Q: The target is a ferredoxin from Actinomycetota: MMQIRTEGEDWVSLIVDEDRCIGIGQCELLEPEVFQLGDEDAISRVVDGAGLPRARALEVADRCPSSAISVAE

The starting antibody Fv, with its heavy (H:) and light (L:) chains each numbered sequentially and unprefixed residues belonging to the target, is: VH: EVQLVQSGAEVKKPGESLKISCKGSGYTFTDSYIGWVRQMPGKGLEWMGIINPDSSGTRYSPSFQGQVTISADKSISTAYLQWSSLKASDTAMYYCARGIPGEGGLKFWGQGTLVTVSS VL: DIQMTQSPSSLSASVGDRVTITCRASQSIDNNLNWYQQKPGKAPKLLIYAASSLESGVPSRFSGSGSGTDFTLTISSLQPEDFATYYCQQLGYSPPTFGQGTKVEVK

The two are predicted to dock like this:
């Protein structure tokens, strides 16, 4: 799936480091359409094809208390 | 006014089952995770695991995976910690606790449930 | 699992002393470190999150510093209510792990 460049243009993908994710669910709380906690293991995962504007992605990554989230470049 | 109230102290024998409870009030129970922490007599704190009450997703420390079950009943705002067969080494204080989103730690703590397992 | 080693395991201090407790992680945890205080018979109390952020309601004599592997909790002027055991907790890697604790006792 090619990324669709609409309005904002600078959309980025997100990566969740599963070794760092402790299951708190902060990222799902902030962006529920992008992140979902596993219903068995509580690991946050990015919804296929989802992304955020770069500024929002950096904000979400910064607010993760375990530093599990990064911007995919 | 956030409160976590745990069930009372337990005296058990090895091999018996046990389920202790942690009832939350003063907040929407499904809005935040509940963690469980063990403290053996005279020892430090050990993170056991968490549950997200909305999804029932759980995450355990490897030291406790398969040793206990963490569960919740969101209809009564209560989290549980249970053993199918207690050991003497399970003698400890058990705390439930809730965090503040974004801080990652445990801000609101129950009073603890002392579990004593002796033959 | 990330090993958290606190130093010292215990110390004796007088009211008014500057107290410093250190915590070392077995690998970098960025700033993903919390500090807790626990008094006998009580649940732990969160003091510091994100290595240096003071939790609301915690006196300003408590401060945290450090990043990566080496972290410090400082009590600038020890008060009678500060005699307790202090724990660091890393949350940069699953599972979160506590240090073994530092007991601050009256001299």
């Amino acid at each position: 799936m090619m990324q669709i460049r609409t309005e904002g243009e600078d959309w980025v993908s997100l990566i969740v480091d599963e070794d760092r994710c402790i299951g708190i669910g902060q990222c799902e709380l902030l962006e529920p359409e992008v992140f979902q906690l596993g219903d068995e293991d509580a690991i946050s995962r990015v919804v296929d094809g989802a992304g955020l504007p770069r500024a929002r992605a950096l904000e979400v990554a910064d607010r993760c208390p375990s530093s599990a989230i990064s911007v995919a470049e | 006014e956030v409160q976590l109230v745990q069930s009372g102290a337990e005296v058990k024998k090895p091999g018996e089952s046990l389920k202790i409870s942690c009832k939350g009030s003063g907040y929407t129970f499904t809005d935040s995770y509940i963690g469980w922490v063990r403290q053996m007599p005279g020892k430090g704190l050990e993170w056991m695991g968490i549950i997200n009450p909305d999804s029932s997703g759980t995450r355990y420390s490897p030291s406790f995976q398969g040793q206990v079950t963490i569960s919740a009943d969101k209809s009564i705002s209560t989290a549980y910690l249970q053993w199918s067969s207690l050991k003497a080494s399970d003698t400890a204080m058990y705390y439930c606790a809730r965090g503040i989103p974004g801080e990652g730690g445990l801000k609101f703590w129950g009073q603890g449930t002392l579990v004593t397992v002796s033959s | 699992d990330i090993q958290m080693t606190q130093s010292p395991s215990s110390l004796s201090a007088s009211v008014g002393d500057r107290v410093t407790i250190t915590c070392r992680a077995s690998q970098s945890i960025d700033n993903n470190l919390n500090w807790y205080q626990q008094k006998p018979g009580k649940a732990p109390k969160l003091l510091i999150y994100a290595a240096s952020s003071l939790e609301s309601g915690v006196p300003s004599r408590f401060s945290g510093s450090g990043s990566g592997t080496d972290f410090t909790l400082t009590i600038s002027s020890l008060q009678p209510e500060d005699f307790a055991t202090y724990y660091c907790q890393q949350l940069g890697y699953s599972p979160p792990t506590f240090g073994q604790g530092t007991k601050v006792e009256v001299k």

A: All structures and binding effects here are computed estimates that only experiments could confirm.

Q: Should H:G104->R be considered a gain-of-binding variant?

A: No, it is predicted to lose a great deal of binding. H:G104, in CDR-H3, only grazes I22, I24 and P65, and with arginine there the complex has no reliable modelled arrangement. Glycine takes little room and permits unusual backbone angles, so a long, charged side chain may crowd the interface or distort the loop. The starting design remains the baseline.

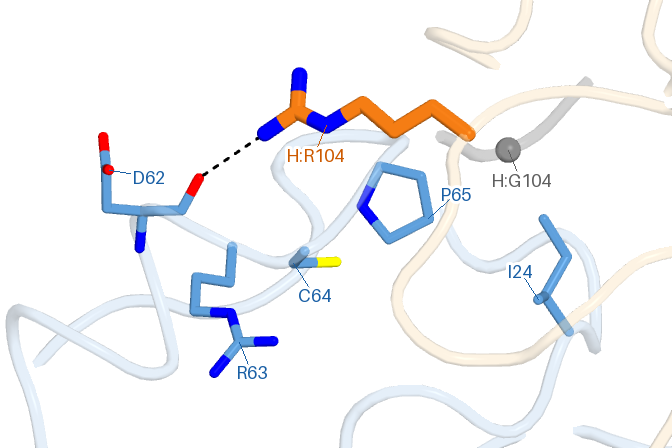
H:G104->R near target I24, R63 and P65, with the old side chain in gray, the new one in orange and target residues in blue. Here and below, any dashes link polar atoms that lie close in one sampled model; the text goes by what most predictions agree on, which may be fewer bonds.

Q: Would a variant with H:S56->G, L:G92->L and L:Y93->L be expected to bind less well than the baseline?

A: Yes, much weaker binding is predicted. In the baseline, H:S56 in CDR-H2 lies at the fringe of D39. In CDR-L3, the backbone of L:G92 hydrogen-bonds to R20 and L:Y93 rests against the same arginine. The variant cannot be placed on the target with confidence. Disturbing the surroundings of R20 is a plausible cause, but no single mutation can be blamed, and none is kept.

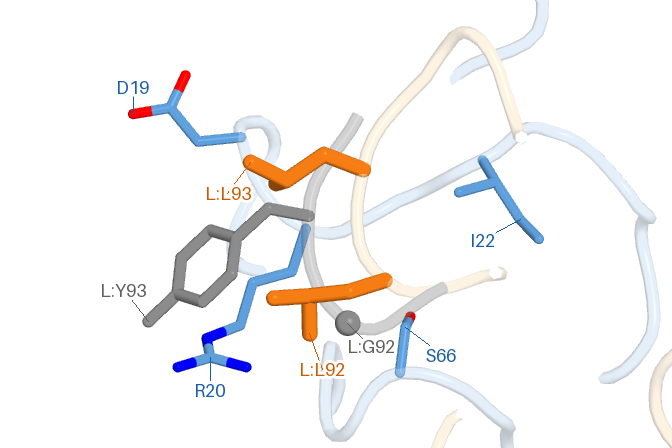
L:G92->L and L:Y93->L beside target D19, R20, I22 and S66.

Q: Are H:I50->L, L:N32->Q and L:S94->D together expected to increase affinity?

A: No, a large decrease is expected. Beforehand, H:I50 sits against G23, and L:S94 makes a backbone-to-backbone hydrogen bond with D19. L:N32, in CDR-L1, hydrogen-bonds to R20, S67 and the backbone of P65 while touching S66. Afterwards the binding geometry is too uncertain to read. Glutamine may be too long for that polar network, and aspartate may be repelled by D19, but this step cannot separate the effects. The baseline stays.

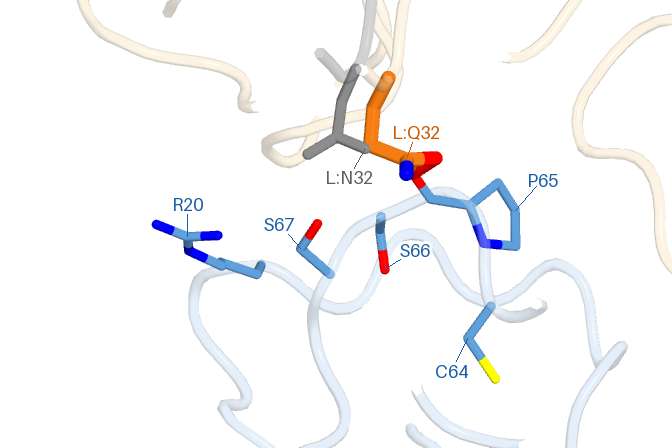
L:N32->Q among target R20, P65, S66 and S67.

Q: Is the H:S55->R variant going to bind the target worse?

A: No, it is predicted to bind better. The serine, in CDR-H2, hardly reaches D39. Arginine extends to E28 on a target helix, lying against it and forming a salt bridge, while H:R59 gains a hydrogen bond to the backbone of E18. A long, positive side chain suits this acidic surface, and the new charge pair probably explains the gain. This becomes the baseline.

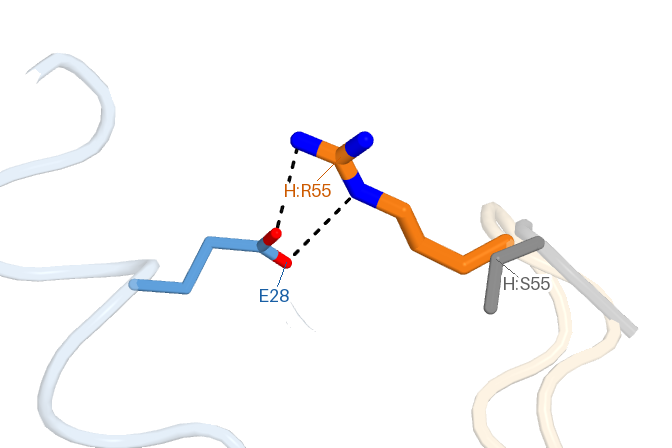
H:S55->R with target E28.

Q: Is binding lost with H:P101->D?

A: Yes, predicted binding declines. The proline, in CDR-H3, lies snugly against Q26 and L29, whereas aspartate only brushes them. Elsewhere, H:D54 ends up near the like-charged E28. Trading a nonpolar ring for a short carboxylate likely gives up useful packing and adds repulsion from an acidic target. Proline stays.

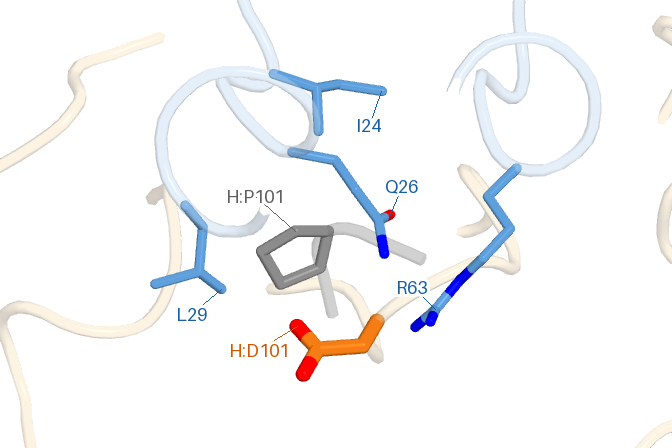
H:P101->D near target I24, Q26, L29 and R63.

Q: Does H:T58->V weaken binding?

A: No, it is predicted to strengthen it. Threonine at this CDR-H2 position makes only glancing contact with E40, D41 and A42. With valine, the backbone hydrogen-bonds to that of E40, and H:S56 gains a hydrogen bond to the backbone of D39, although the backbone of H:G102 loses its bond to Q26. Valine's side chain cannot hydrogen-bond, so the benefit is probably indirect: it favors an extended backbone, which may align this stretch with the target loop. The mutation joins the baseline.

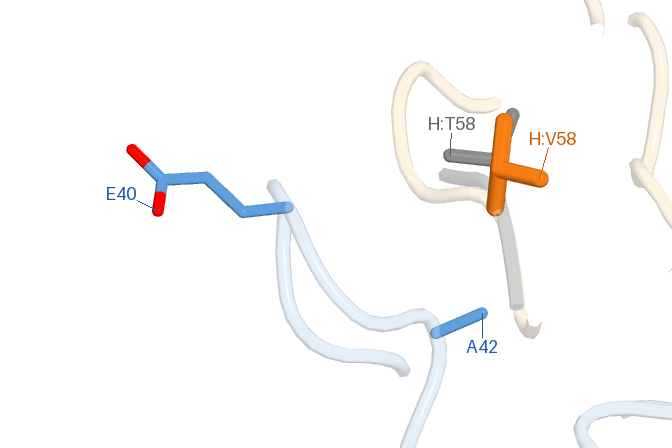
H:T58->V beside target E40 and A42.

Q: Should L:S94->F be considered a gain-of-binding variant?

A: No, it loses binding in the prediction. Phenylalanine keeps the serine's backbone hydrogen bond with D19 and adds contact with I22, so the contacts do not explain the decline. A large, rigid ring may simply fit poorly here. The baseline keeps serine.

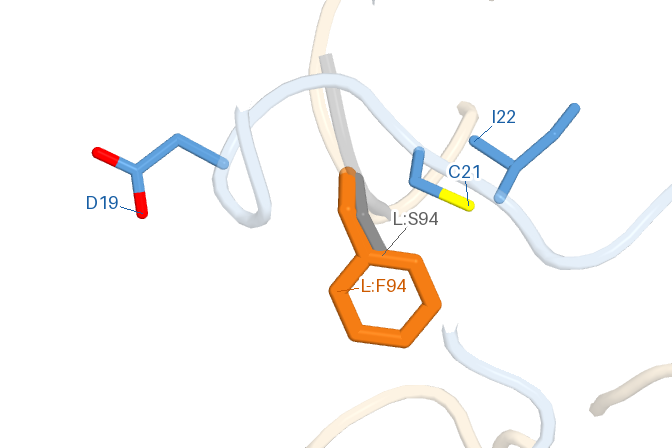
L:S94->F next to target D19, C21 and I22.

Q: Would the H:P101->E variant be expected to bind less well than the baseline?

A: Yes, weaker binding is expected. Glutamate holds on to L29 but gives up the proline's packing against Q26, and restoring the bond between the H:G102 backbone and Q26 does not make up the difference. Both acidic residues fare worse here, which suggests that negative charge, loss of the proline ring, or both are costly. The baseline is unchanged.

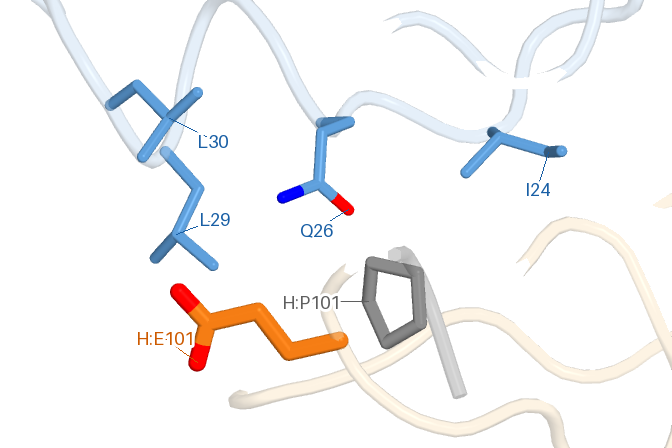
H:P101->E near target I24, Q26, L29 and L30.

Q: Is the combination of H:Y33->P, H:P101->R and L:S94->I expected to increase affinity?

A: Yes, an increase is expected. In CDR-H1, proline at H:33 gives up most of the tyrosine's contact with I24. H:R101 leaves L29, lies along I24, G25 and Q26, and hydrogen-bonds to the backbone of I24. L:I94 keeps the backbone bond with D19 and adds packing against D19 and I22.

Arginine may be filling room vacated by the tyrosine, with a charge better suited to this target than that of aspartate or glutamate. Isoleucine may fit beside I22 more comfortably than phenylalanine. None of the three is tested alone, so the credit belongs to the set, which forms the new baseline.

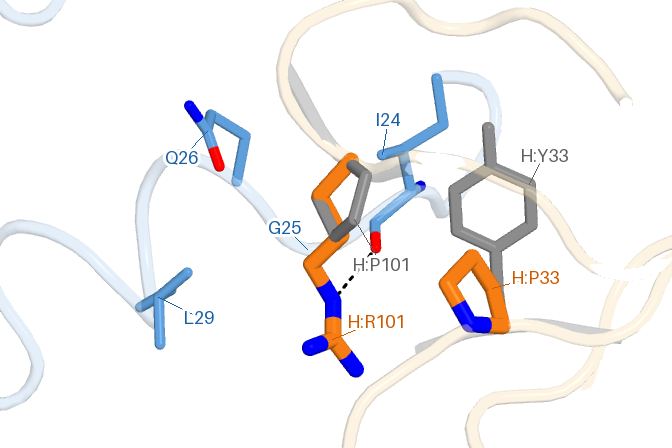
H:P101->R and H:Y33->P with target I24, G25, Q26 and L29.

Q: Is a variant with H:G102->Y, L:D30->E and L:G92->E going to bind worse?

A: Yes, far worse by prediction. H:Y102 leans on R63, which the glycine only skims. In CDR-L1, L:D30 has a salt bridge with R20, but the longer L:E30 hydrogen-bonds to S67 instead. L:E92 lies against R20 and forms its own salt bridge, replacing the glycine's backbone hydrogen bond. Meanwhile L:N32 loses its bond to R20, and L:L91 loses its packing against I22 and P65. The new salt bridge seems a poor exchange for the original network. None of these mutations is carried forward.

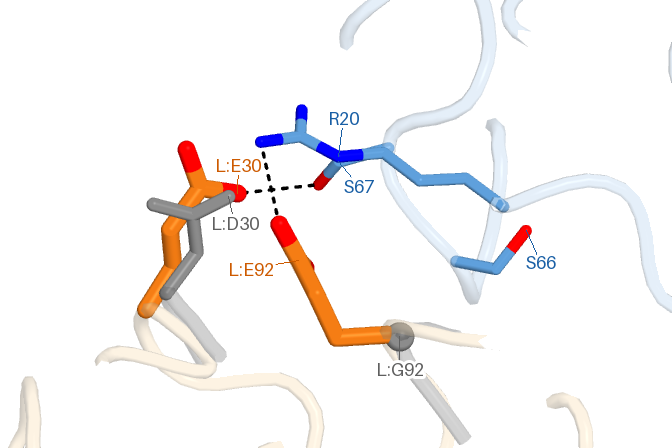
L:G92->E and L:D30->E around target R20, S66 and S67.

Q: Is binding lost with L:Y93->G?

A: Yes, a decline is predicted. The tyrosine lies against R20, while glycine is left with faint contact to D19, R20 and I22. L:L91 also loses contact with P65, though L:N32 gains some. Aromatic rings pair well with arginine's flat, charged end, so removing the ring probably costs that support and may loosen the loop. Tyrosine stays.

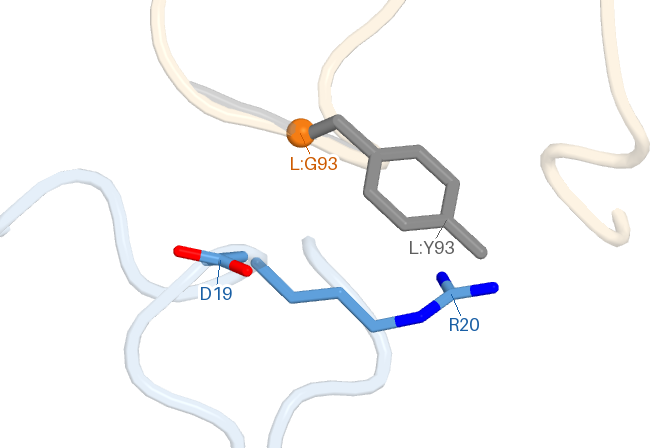
L:Y93->G beside target D19 and R20.

Q: Does H:S56->T weaken binding?

A: No, predicted binding looks unaffected. Serine and threonine both carry a hydroxyl, and both hydrogen-bond to the backbone of D39. The extra methyl group appears neither to help nor to hinder, and the baseline keeps serine.

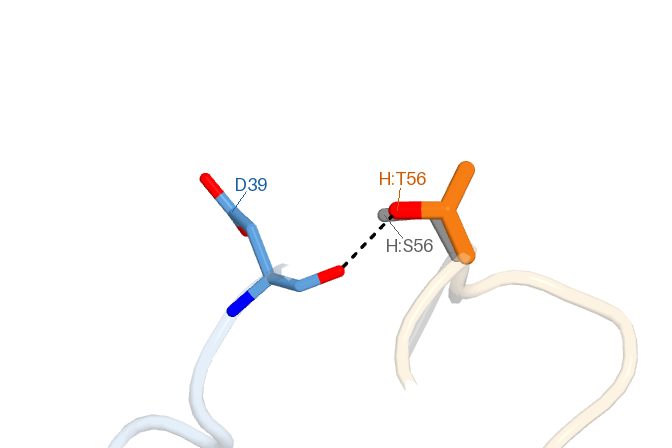
H:S56->T with target D39.

Q: Should H:R55->K be considered a gain-of-binding variant?

A: No, the predicted effect is neutral. Lysine preserves the salt bridge with E28, which suggests that this position needs a positive charge with enough reach, whichever residue supplies it. Arginine remains in the baseline.

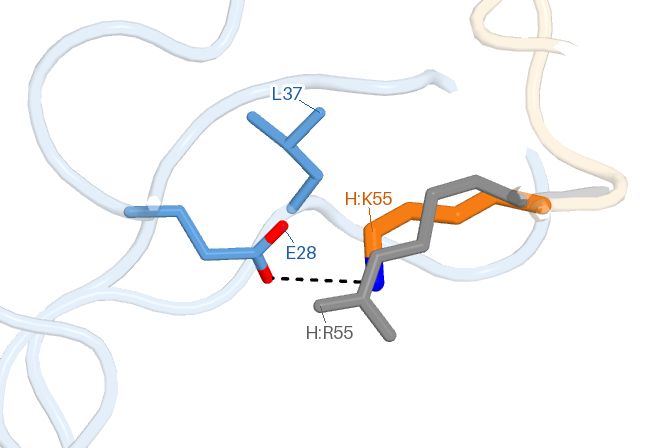
H:R55->K near target E28 and L37.

Q: Would a variant with H:G57->D, L:Y93->F and L:I94->L be expected to bind less well than the baseline?

A: Yes, far weaker binding is predicted. In the baseline, H:G57 pairs backbone to backbone with D39, L:Y93 supports R20, and L:I94 bonds to the D19 backbone while touching D19 and I22. The variant yields no dependable model of the complex. The light-chain mutations are chemically mild, whereas aspartate at H:57 would bring negative charge toward the acidic D39 to D41 loop. That makes it a suspect, though its effect is not isolated. All three are dropped.

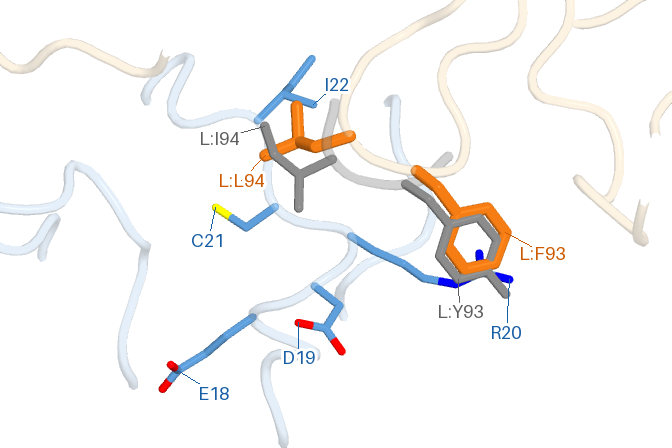
L:I94->L and L:Y93->F along target E18 to I22.

Q: Is H:G102->Y on its own expected to increase affinity?

A: No, essentially no change is expected. Like the glycine, the tyrosine only skirts Q26, R63 and P65. Its tolerance here suggests that the large predicted loss seen alongside L:D30->E and L:G92->E comes from those light-chain mutations, or from the combination. The baseline keeps glycine.

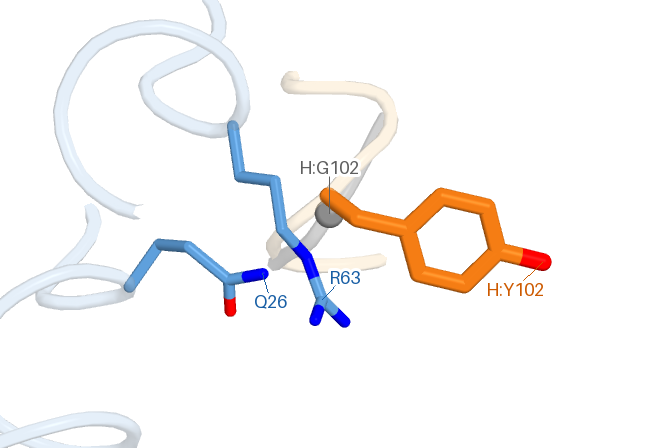
H:G102->Y near target Q26 and R63.

Q: Is the H:G57->R variant going to bind the target worse?

A: No, about equally well by prediction. Arginine forms a salt bridge with E28, hydrogen-bonds to the backbone of L37 and lies against L37, D39 and A42, while H:R59 picks up contact with A42. However, the glycine's backbone bond with D39 disappears, as do the bonds from H:S56 to D39 and H:V58 to E40, and H:D54 comes close to the like-charged E28. The gains and losses appear to cancel, so the baseline stands.

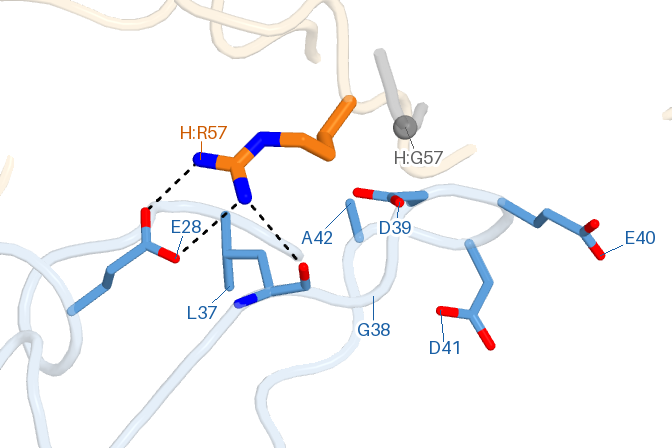
H:G57->R with target E28 and the stretch from L37 to A42.

Q: Is binding lost with L:Y93->S?

A: Yes, modelled binding declines. Serine makes a hydrogen bond to the backbone of D19 but gives up the tyrosine's packing against R20, and L:L91 again loses contact with P65. Together with the glycine result, this suggests that a small residue cannot replace the ring, even when it adds a polar bond. Tyrosine is retained.

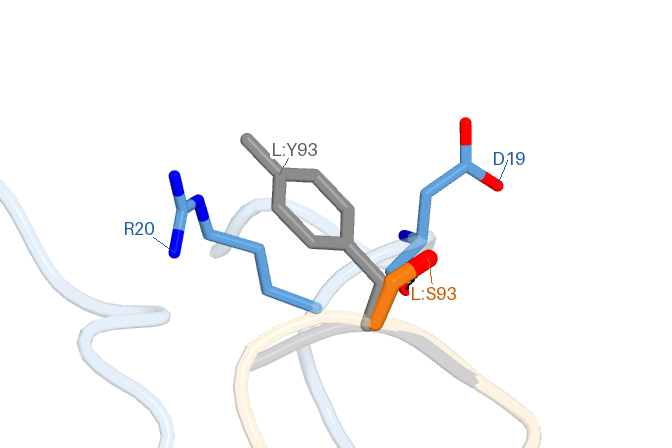
L:Y93->S beside target D19 and R20.

Q: Which design is best overall?

A: The one carrying H:Y33->P, H:S55->R, H:T58->V, H:P101->R and L:S94->I. It is predicted to bind far better than the start, with a confidently modelled interface.

Its sequence is: VH: EVQLVQSGAEVKKPGESLKISCKGSGYTFTDSPIGWVRQMPGKGLEWMGIINPDRSGVRYSPSFQGQVTISADKSISTAYLQWSSLKASDTAMYYCARGIRGEGGLKFWGQGTLVTVSS VL: DIQMTQSPSSLSASVGDRVTITCRASQSIDNNLNWYQQKPGKAPKLLIYAASSLESGVPSRFSGSGSGTDFTLTISSLQPEDFATYYCQQLGYIPPTFGQGTKVEVK

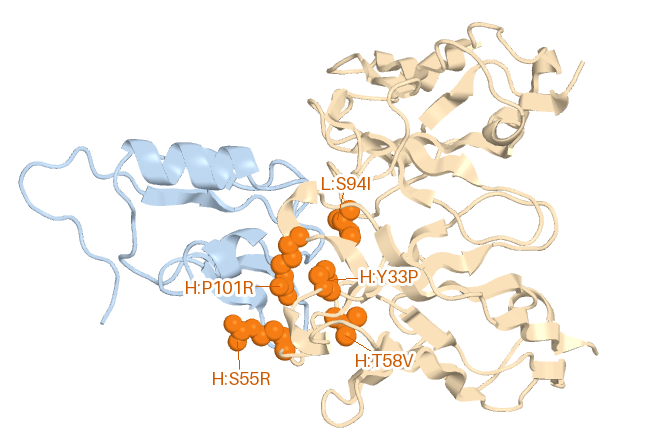
The whole final complex, with the target in pale blue, the binder in pale orange and the side chains that differ from the start as orange spheres.

Q: What does this target want from a binder?

A: The predictions favor keeping the light-chain arrangement around R20: aspartate at L:30 for the salt bridge, asparagine at L:32 for hydrogen bonds, glycine at L:92 and tyrosine at L:93. The neighboring I22 is met by nonpolar side chains at L:L91, L:I94 and L:P96.

In CDR-H2, they favor arginine or lysine at H:55 to reach E28, serine or threonine at H:56, and H:G57 and H:V58 pairing with the backbone of D39 and E40. H:I50, H:N52 and H:R59 hold the target's E18 to I24 loop through packing and bonds to its backbone. H:R101 along I24 to Q26 is favored as part of a set with H:P33 and L:I94.

They disfavor acidic residues at H:101, arginine at H:104, small residues at L:93 and phenylalanine at L:94. Extra contacts bring no predicted benefit in the variants where they displace the network around R20 or the backbone pairing with D39 and E40.